Biochemist: The target is a putative pterin-4-alpha-carbinolamine dehydratase from Corynebacterium: MNSLFDVSPHWSSENAKLTAHFNTENFATGLKFVNLIGASAEEANHHPDILLTYGFVEITLTSHDVGEITDRDVSLANIIDAHAKALEISAKA

The starting nanobody, numbered sequentially, is: QVQLQESGGGLVQAGGSLRLSCAASERNLRIYYSGWYRQAPGKEREFVATIYGFGIILYADSVKGRFTISRDNAKNTVYLQMNSLKPEDTAVYYCAAAVLRSDLFYNYWGQGTQVTVSS

Predicted complex (target, then binder):
Amino acid sequence: MNSLFDVSPHWSSENAKLTAHFNTENFATGLKFVNLIGASAEEANHHPDILLTYGFVEITLTSHDVGEITDRDVSLANIIDAHAKALEISAKA
Amino acid sequence: QVQLQESGGGLVQAGGSLRLSCAASERNLRIYYSGWYRQAPGKEREFVATIYGFGIILYADSVKGRFTISRDNAKNTVYLQMNSLKPEDTAVYYCAAAVLRSDLFYNYWGQGTQVTVSS
Repeated sequence: MNSLFDVSPHWSSENAKLTAHFNTENFATGLKFVNLIGASAEEANHHPDILLTYGFVEITLTSHDVGEITDRDVSLANIIDAHAKALEISAKA
Repeated sequence: QVQLQESGGGLVQAGGSLRLSCAASERNLRIYYSGWYRQAPGKEREFVATIYGFGIILYADSVKGRFTISRDNAKNTVYLQMNSLKPEDTAVYYCAAAVLRSDLFYNYWGQGTQVTVSS
């Protein structure tokens, strides 16, 4: 899979959205991950859609004001990957 | 352009201690997080520790209780105090930082410093 955006291969770039699935294994780890993502979103004034479940977190990024993927989405995607690494969370390929 | 410079690496006997430093070249940076990663020969780079601008600190399970990350904001410097070192801690240690500018995160890496723990 080739991405036109500078993000890790586990991000899908379809339908003008970046999407990734993170195997958090339990709710507590997922909630910790979501709280880090939320803090980053507030600092960047750019907010993803976040699905928190018992065993995984799914993130969707797009720039609603322009209806496409922008540098704001790419920047936040890479920070989210750093949070996942710090919590030792694997991403679904 | 931001440059990160590690120092403090070296050769130490098992059970010993080292303190790594990572200094950022620019002043007035809004550093969102700073962290340490390491890479042993033939292995993937792995997470060691991170400290966020809002105070949260995370460690890899393999180093908890032995390593301590800290930051001196006045010097734009992050430290990694490594105690009770083991041969398996041998690696090149890399500093990383995410800087927030104009609502974008920019990621920077240092060039690495060698830590060698002899048995």

All structures and binding outcomes here are computed predictions, not measurements.

What does D103G+F105L do in the binder's CDR3?

Structural biologist: Asp103 rests against target Ala44, and Phe105 against target Ser40, Ala44 and Ile79. The design underperforms badly in silico. No reliable binding pose emerges, so neither swap can be singled out.

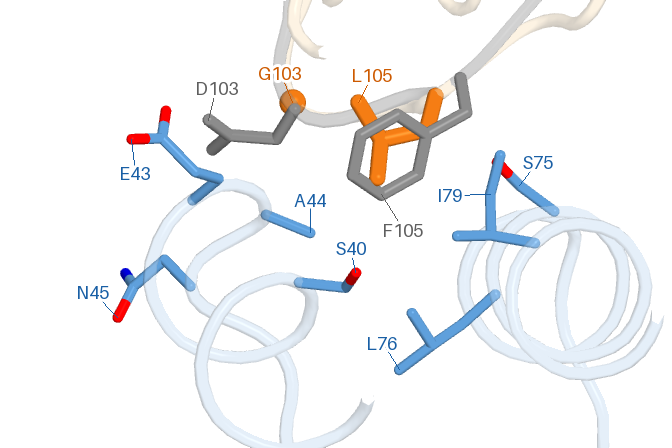
D103G+F105L near target Ser40, Ala44 and Ile79, with old side chains gray, new ones orange and target residues blue. Throughout, dashed lines are the polar contacts of just the one model drawn; the discussion ignores those that don't recur across predictions.

Biochemist: And Y33L+D103G, also from the start?

Structural biologist: Tyr33 in CDR1 touches target Ala82, and Asp103 target Ala44. The predicted gain is large, making this the best design so far. Leu33 meets target Ile79, while Gly103 only grazes Ala44. An aliphatic side chain may suit that nonpolar helix face, though either swap could be responsible.

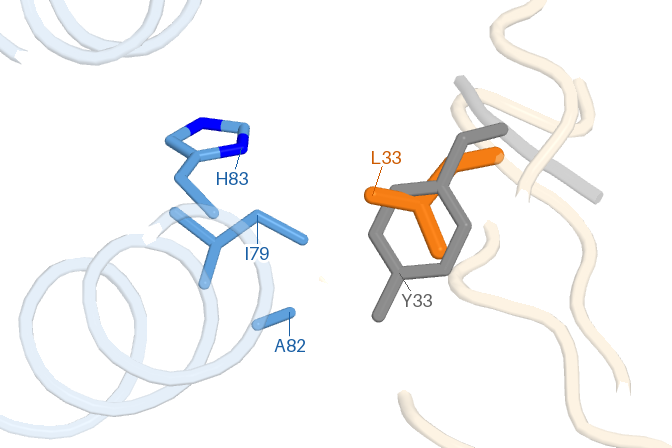
Y33L beside target Ile79, Ala82 and His83.

Biochemist: Carrying both forward, what about L58Y+F105S?

Structural biologist: Framework Leu58 lies against target Ala86 and Leu87, while Phe105 spans two target helices. The modelled interaction gets much weaker, with no dependable placement. Serine probably cannot replace the ring's nonpolar surface.

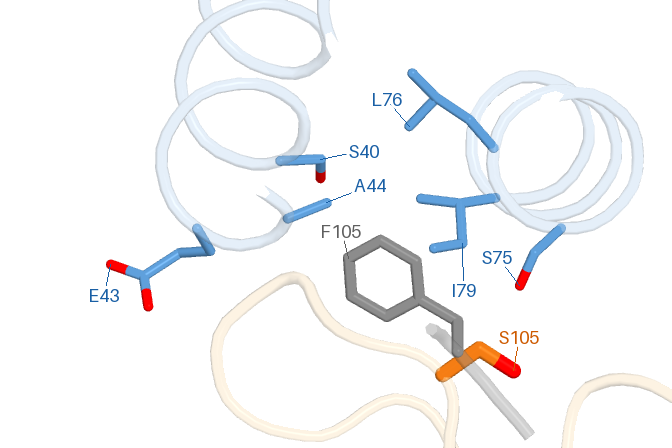
F105S near target Ser40, Ala44 and Ile79.

Biochemist: How does L104V+Y108W fare?

Structural biologist: In CDR3, Leu104 leans on target Asp71 and Arg72; Tyr108 has no steady partner. The predicted loss is large. Valine's shorter reach might matter, but the complex is too uncertain to tell.

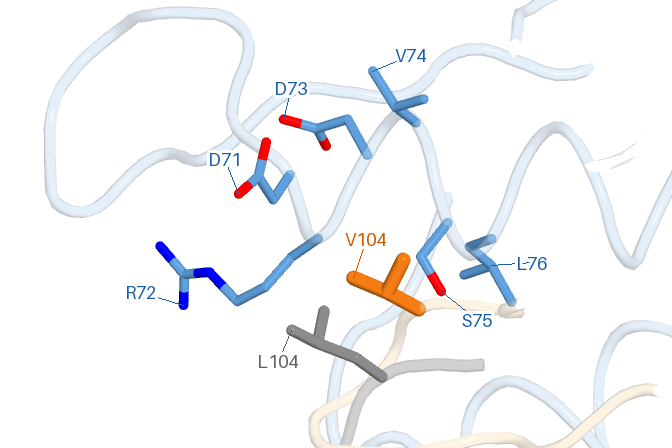
L104V overlaid on the earlier design's pose, near target Asp71 and Arg72.

Biochemist: And Y52T+A96W?

Structural biologist: Tyr52 in CDR2 contacts target Leu36 and His83, hydrogen-bonding to the latter; Ala96 in CDR3 makes no lasting contact. The pair is predicted to diminish binding sharply, leaving no trustworthy pose. Threonine is probably too short to reach His83, and tryptophan may crowd the loop's base.

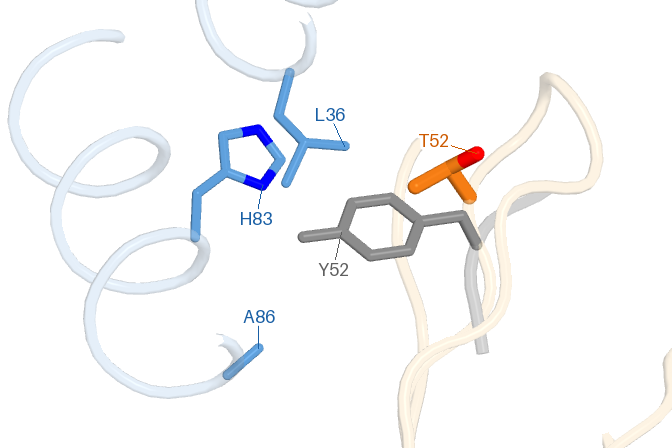
Y52T near target Leu36 and His83.

Biochemist: What about G103V+N107V?

Structural biologist: These CDR3 residues graze target Ala44 and Asn78, respectively. Predicted binding is essentially unchanged, and neither swap is kept. Val103 settles against Ala44, and Val107 brushes target Met1. Binder Phe105 loses Ala44 and binder Tyr32 loses target Ile79, perhaps offsetting the new packing.

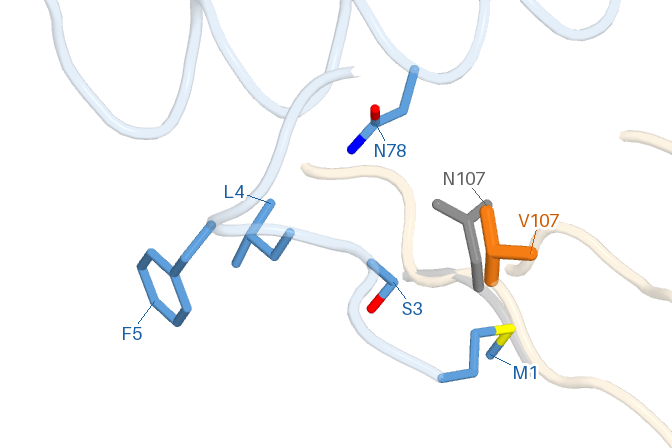
N107V near target Met1 and Asn78.

Biochemist: What happens with F105W+Y106D?

Structural biologist: Phe105 covers target Ser40, Ala44 and Ile79, while its neighbor Tyr106 has no stable contact. The design underperforms heavily in silico and cannot be placed reliably. Tryptophan may be too bulky, or aspartate may unsettle the loop.

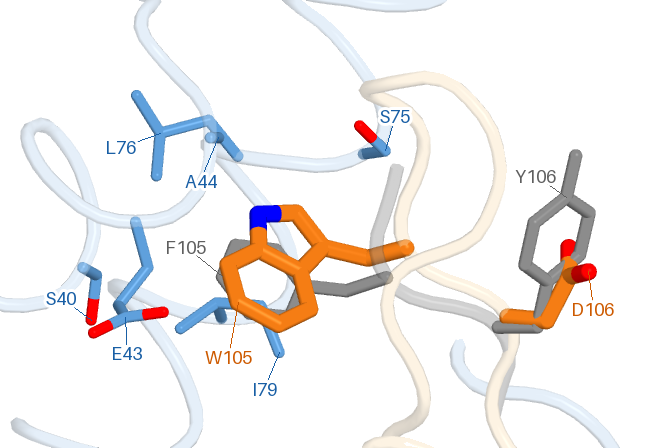
F105W+Y106D with target Ser40, Ala44 and Ile79.

Biochemist: And Y52W+F105V?

Structural biologist: Tyr52 hydrogen-bonds to target His83, and Phe105 reaches from target Ser40 to Ile79. This brings a large predicted loss, with the pose unresolved. Tryptophan lacks tyrosine's hydroxyl and valine covers less surface than phenylalanine; either could matter.

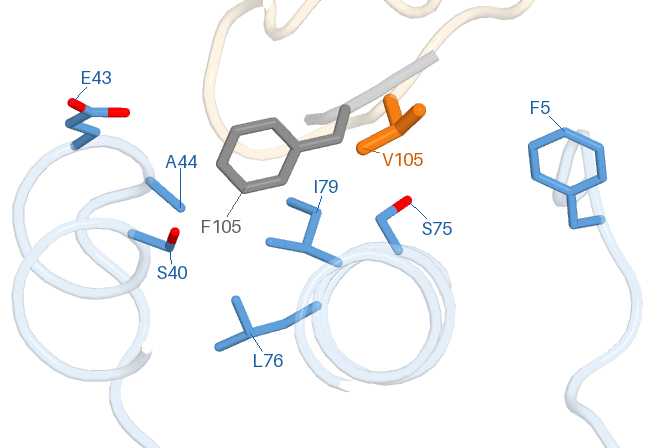
F105V near target Ser40, Ala44 and Ile79.

Biochemist: What does L100S+N107D do?

Structural biologist: Leu100 in CDR3 sits against target Glu43, and Asn107 skims target Asn78. The modelled interaction gets far weaker, and no clear arrangement emerges. Serine may sacrifice packing, while added negative charge may suit this acidic target poorly.

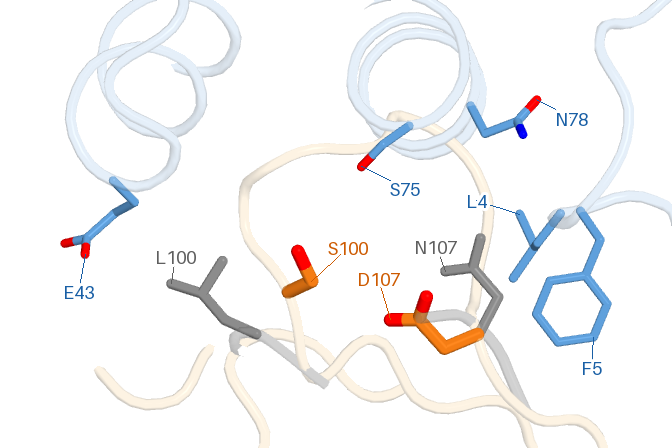
L100S+N107D overlaid on the earlier design's pose, near target Glu43 and Asn78.

Biochemist: How about Y32G+L104R?

Structural biologist: Tyr32 in CDR1 hydrogen-bonds to target Ser40's side chain and backbone, also touching Glu43 and Ile79. Leu104 contacts target Asp71 and Arg72. The swaps are predicted to diminish binding greatly. Gly32 hardly reaches Glu43, and binder Arg30 loses its salt bridge to that residue. Arg104 forms a salt bridge with Asp71 but sits near the positive Arg72. Lost hydrogen bonds and repulsion plausibly outweigh the new pairing.

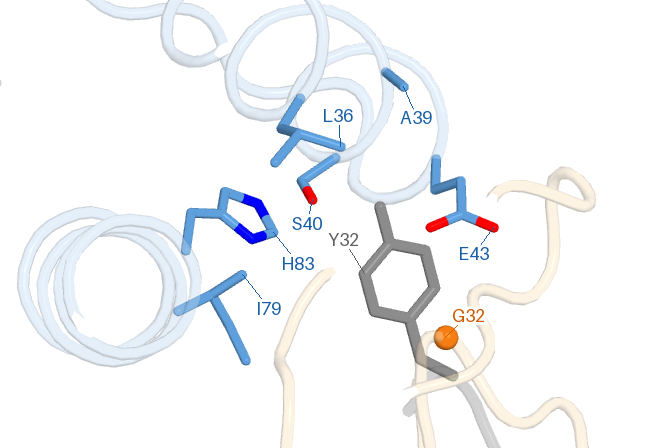
Y32G near target Ser40, Glu43 and Ile79.

Biochemist: And A96E+F105L?

Structural biologist: Ala96 has no regular partner, whereas Phe105 contacts target Ser40, Ala44 and Ile79. The predicted loss is steep, with no credible pose. Every design replacing Phe105 fares similarly, suggesting that its ring fits particularly well, although each carries a second swap.

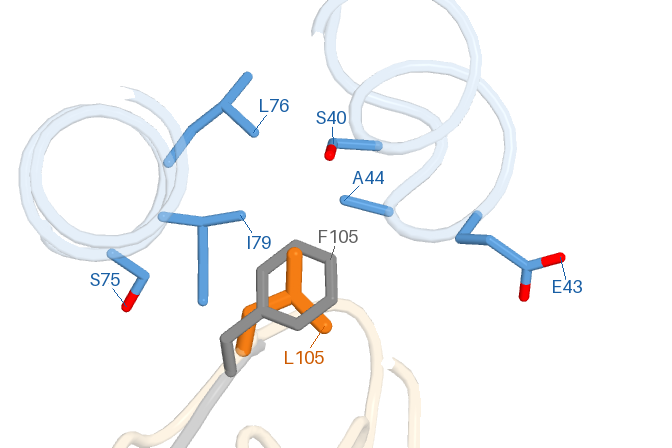
F105L near target Ser40, Ala44 and Ile79.

Biochemist: What about L33W+Y106I?

Structural biologist: Leu33 rests on target Ile79; Tyr106 makes no persistent contact. This underperforms severely in silico. The geometry is uncertain, but tryptophan may overfill the space beside Ile79.

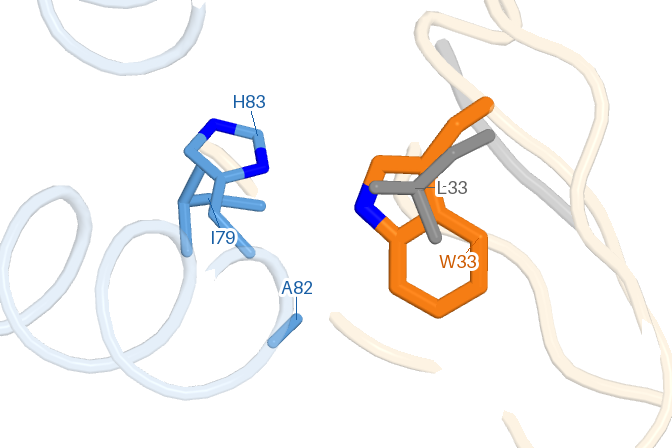
L33W beside target Ile79, Ala82 and His83.

Biochemist: How does A98I+N107T fare?

Structural biologist: Ala98 in CDR3 only brushes target Ile79, as Asn107 does target Asn78. The pair is predicted to boost binding, giving the best design so far. Ile98 now presses against Ile79, while Thr107 has no steady contact. Binder Leu104 trades target Asp71 for Ser75, and binder Phe105 loses target Ala44. Fuller nonpolar coverage of Ile79 is a plausible reason, though the swaps are not separated.

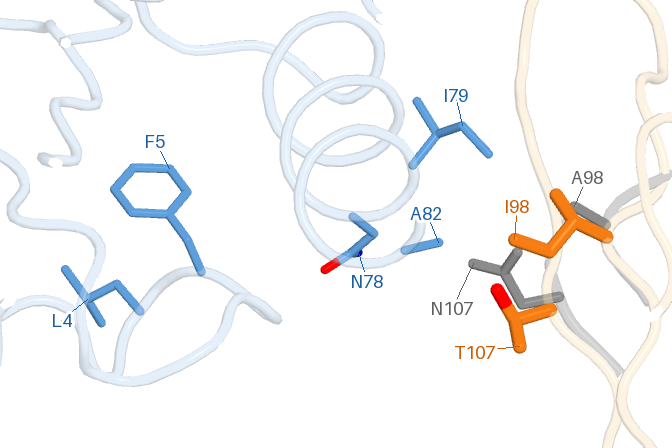
A98I+N107T near target Asn78 and Ile79.

Biochemist: Keeping those, what does L33M+F54T do?

Structural biologist: Leu33 touches target Ile79, and Phe54 in CDR2 touches target Leu36. This outperforms the best design so far in silico and replaces it. Met33 reaches both Ile79 and target Ala82, while Thr54 has no lasting partner. Methionine's longer, flexible chain may follow the helix better, though Thr54 could contribute.

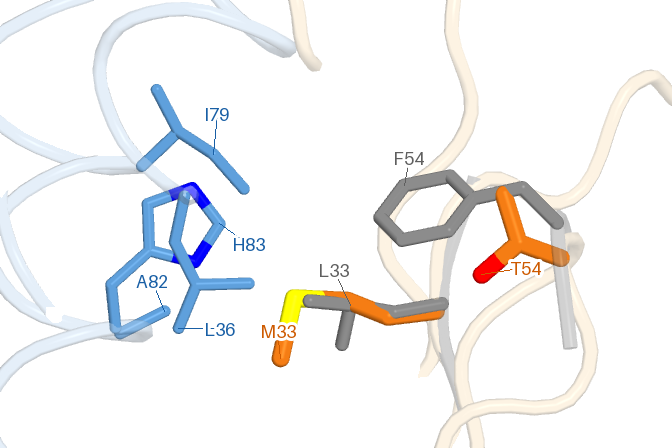
L33M+F54T near target Leu36, Ile79 and Ala82.

Biochemist: From there, what about M33L+I56D?

Structural biologist: Met33 spans target Ile79 and Ala82; Ile56 in CDR2 grazes target Leu36. The modelled interaction gets weaker. Leu33 retains only Ile79, and Asp56 makes no stable contact. That fits a benefit from methionine's reach, although a charge near Leu36 could also cost something.

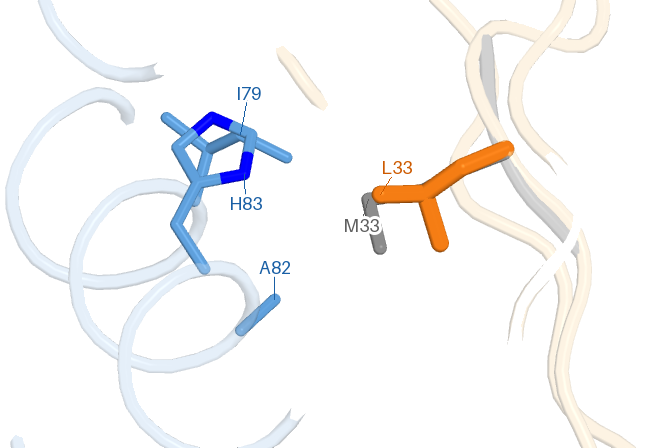
M33L beside target Ile79 and Ala82.

Biochemist: And M33F+L104V?

Structural biologist: Met33 contacts target Ile79 and Ala82, and Leu104 target Arg72. The result is a large predicted loss. Val104 touches target Asp71 and Arg72, but Phe33 finds no steady partner. Binder Tyr32, Phe47 and Leu58 lose target Ile79, Lys85 and Ala86, respectively, while CDR3 gains contacts. A rigid ring at position 33 may shift the binder along that helix.

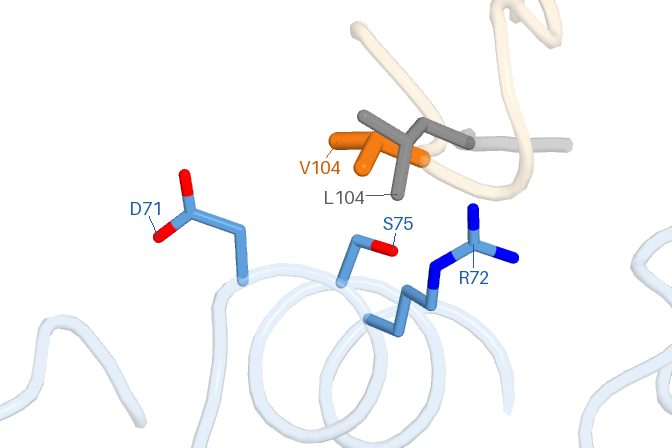
L104V near target Asp71, Arg72 and Ser75.

Biochemist: Which design is best overall?

Structural biologist: The one carrying Y33M+F54T+A98I+D103G+N107T, which far outperforms the start in silico and has a confidently predicted interface: QVQLQESGGGLVQAGGSLRLSCAASERNLRIYMSGWYRQAPGKEREFVATIYGTGIILYADSVKGRFTISRDNAKNTVYLQMNSLKPEDTAVYYCAAIVLRSGLFYTYWGQGTQVTVSS

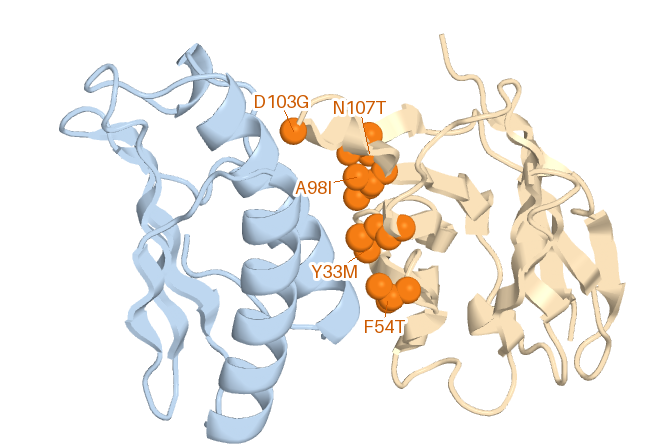
The final complex, with the target pale blue, the binder pale orange and side chains differing from the start as orange spheres.

Biochemist: What does this target want from a binder?

Structural biologist: The predictions favor nonpolar coverage of target Ile79: flexible methionine at binder position 33, isoleucine at 98 and phenylalanine at 105, whose backbone also hydrogen-bonds to target Ser75. They favor tyrosines at 32 and 52, hydrogen-bonding to target Ser40 and His83. Around these, the binder keeps Arg30 paired with target Glu43, plus packing from Phe47, Leu58, Leu100 and Leu104. Positions 103 and 107 appear more tolerant.

Because the swaps come in pairs, individual preferences remain inferences. Still, the predictions argue against replacing binder Phe105, Tyr32 or Tyr52, putting an aromatic ring at 33, or using valine or arginine at 104.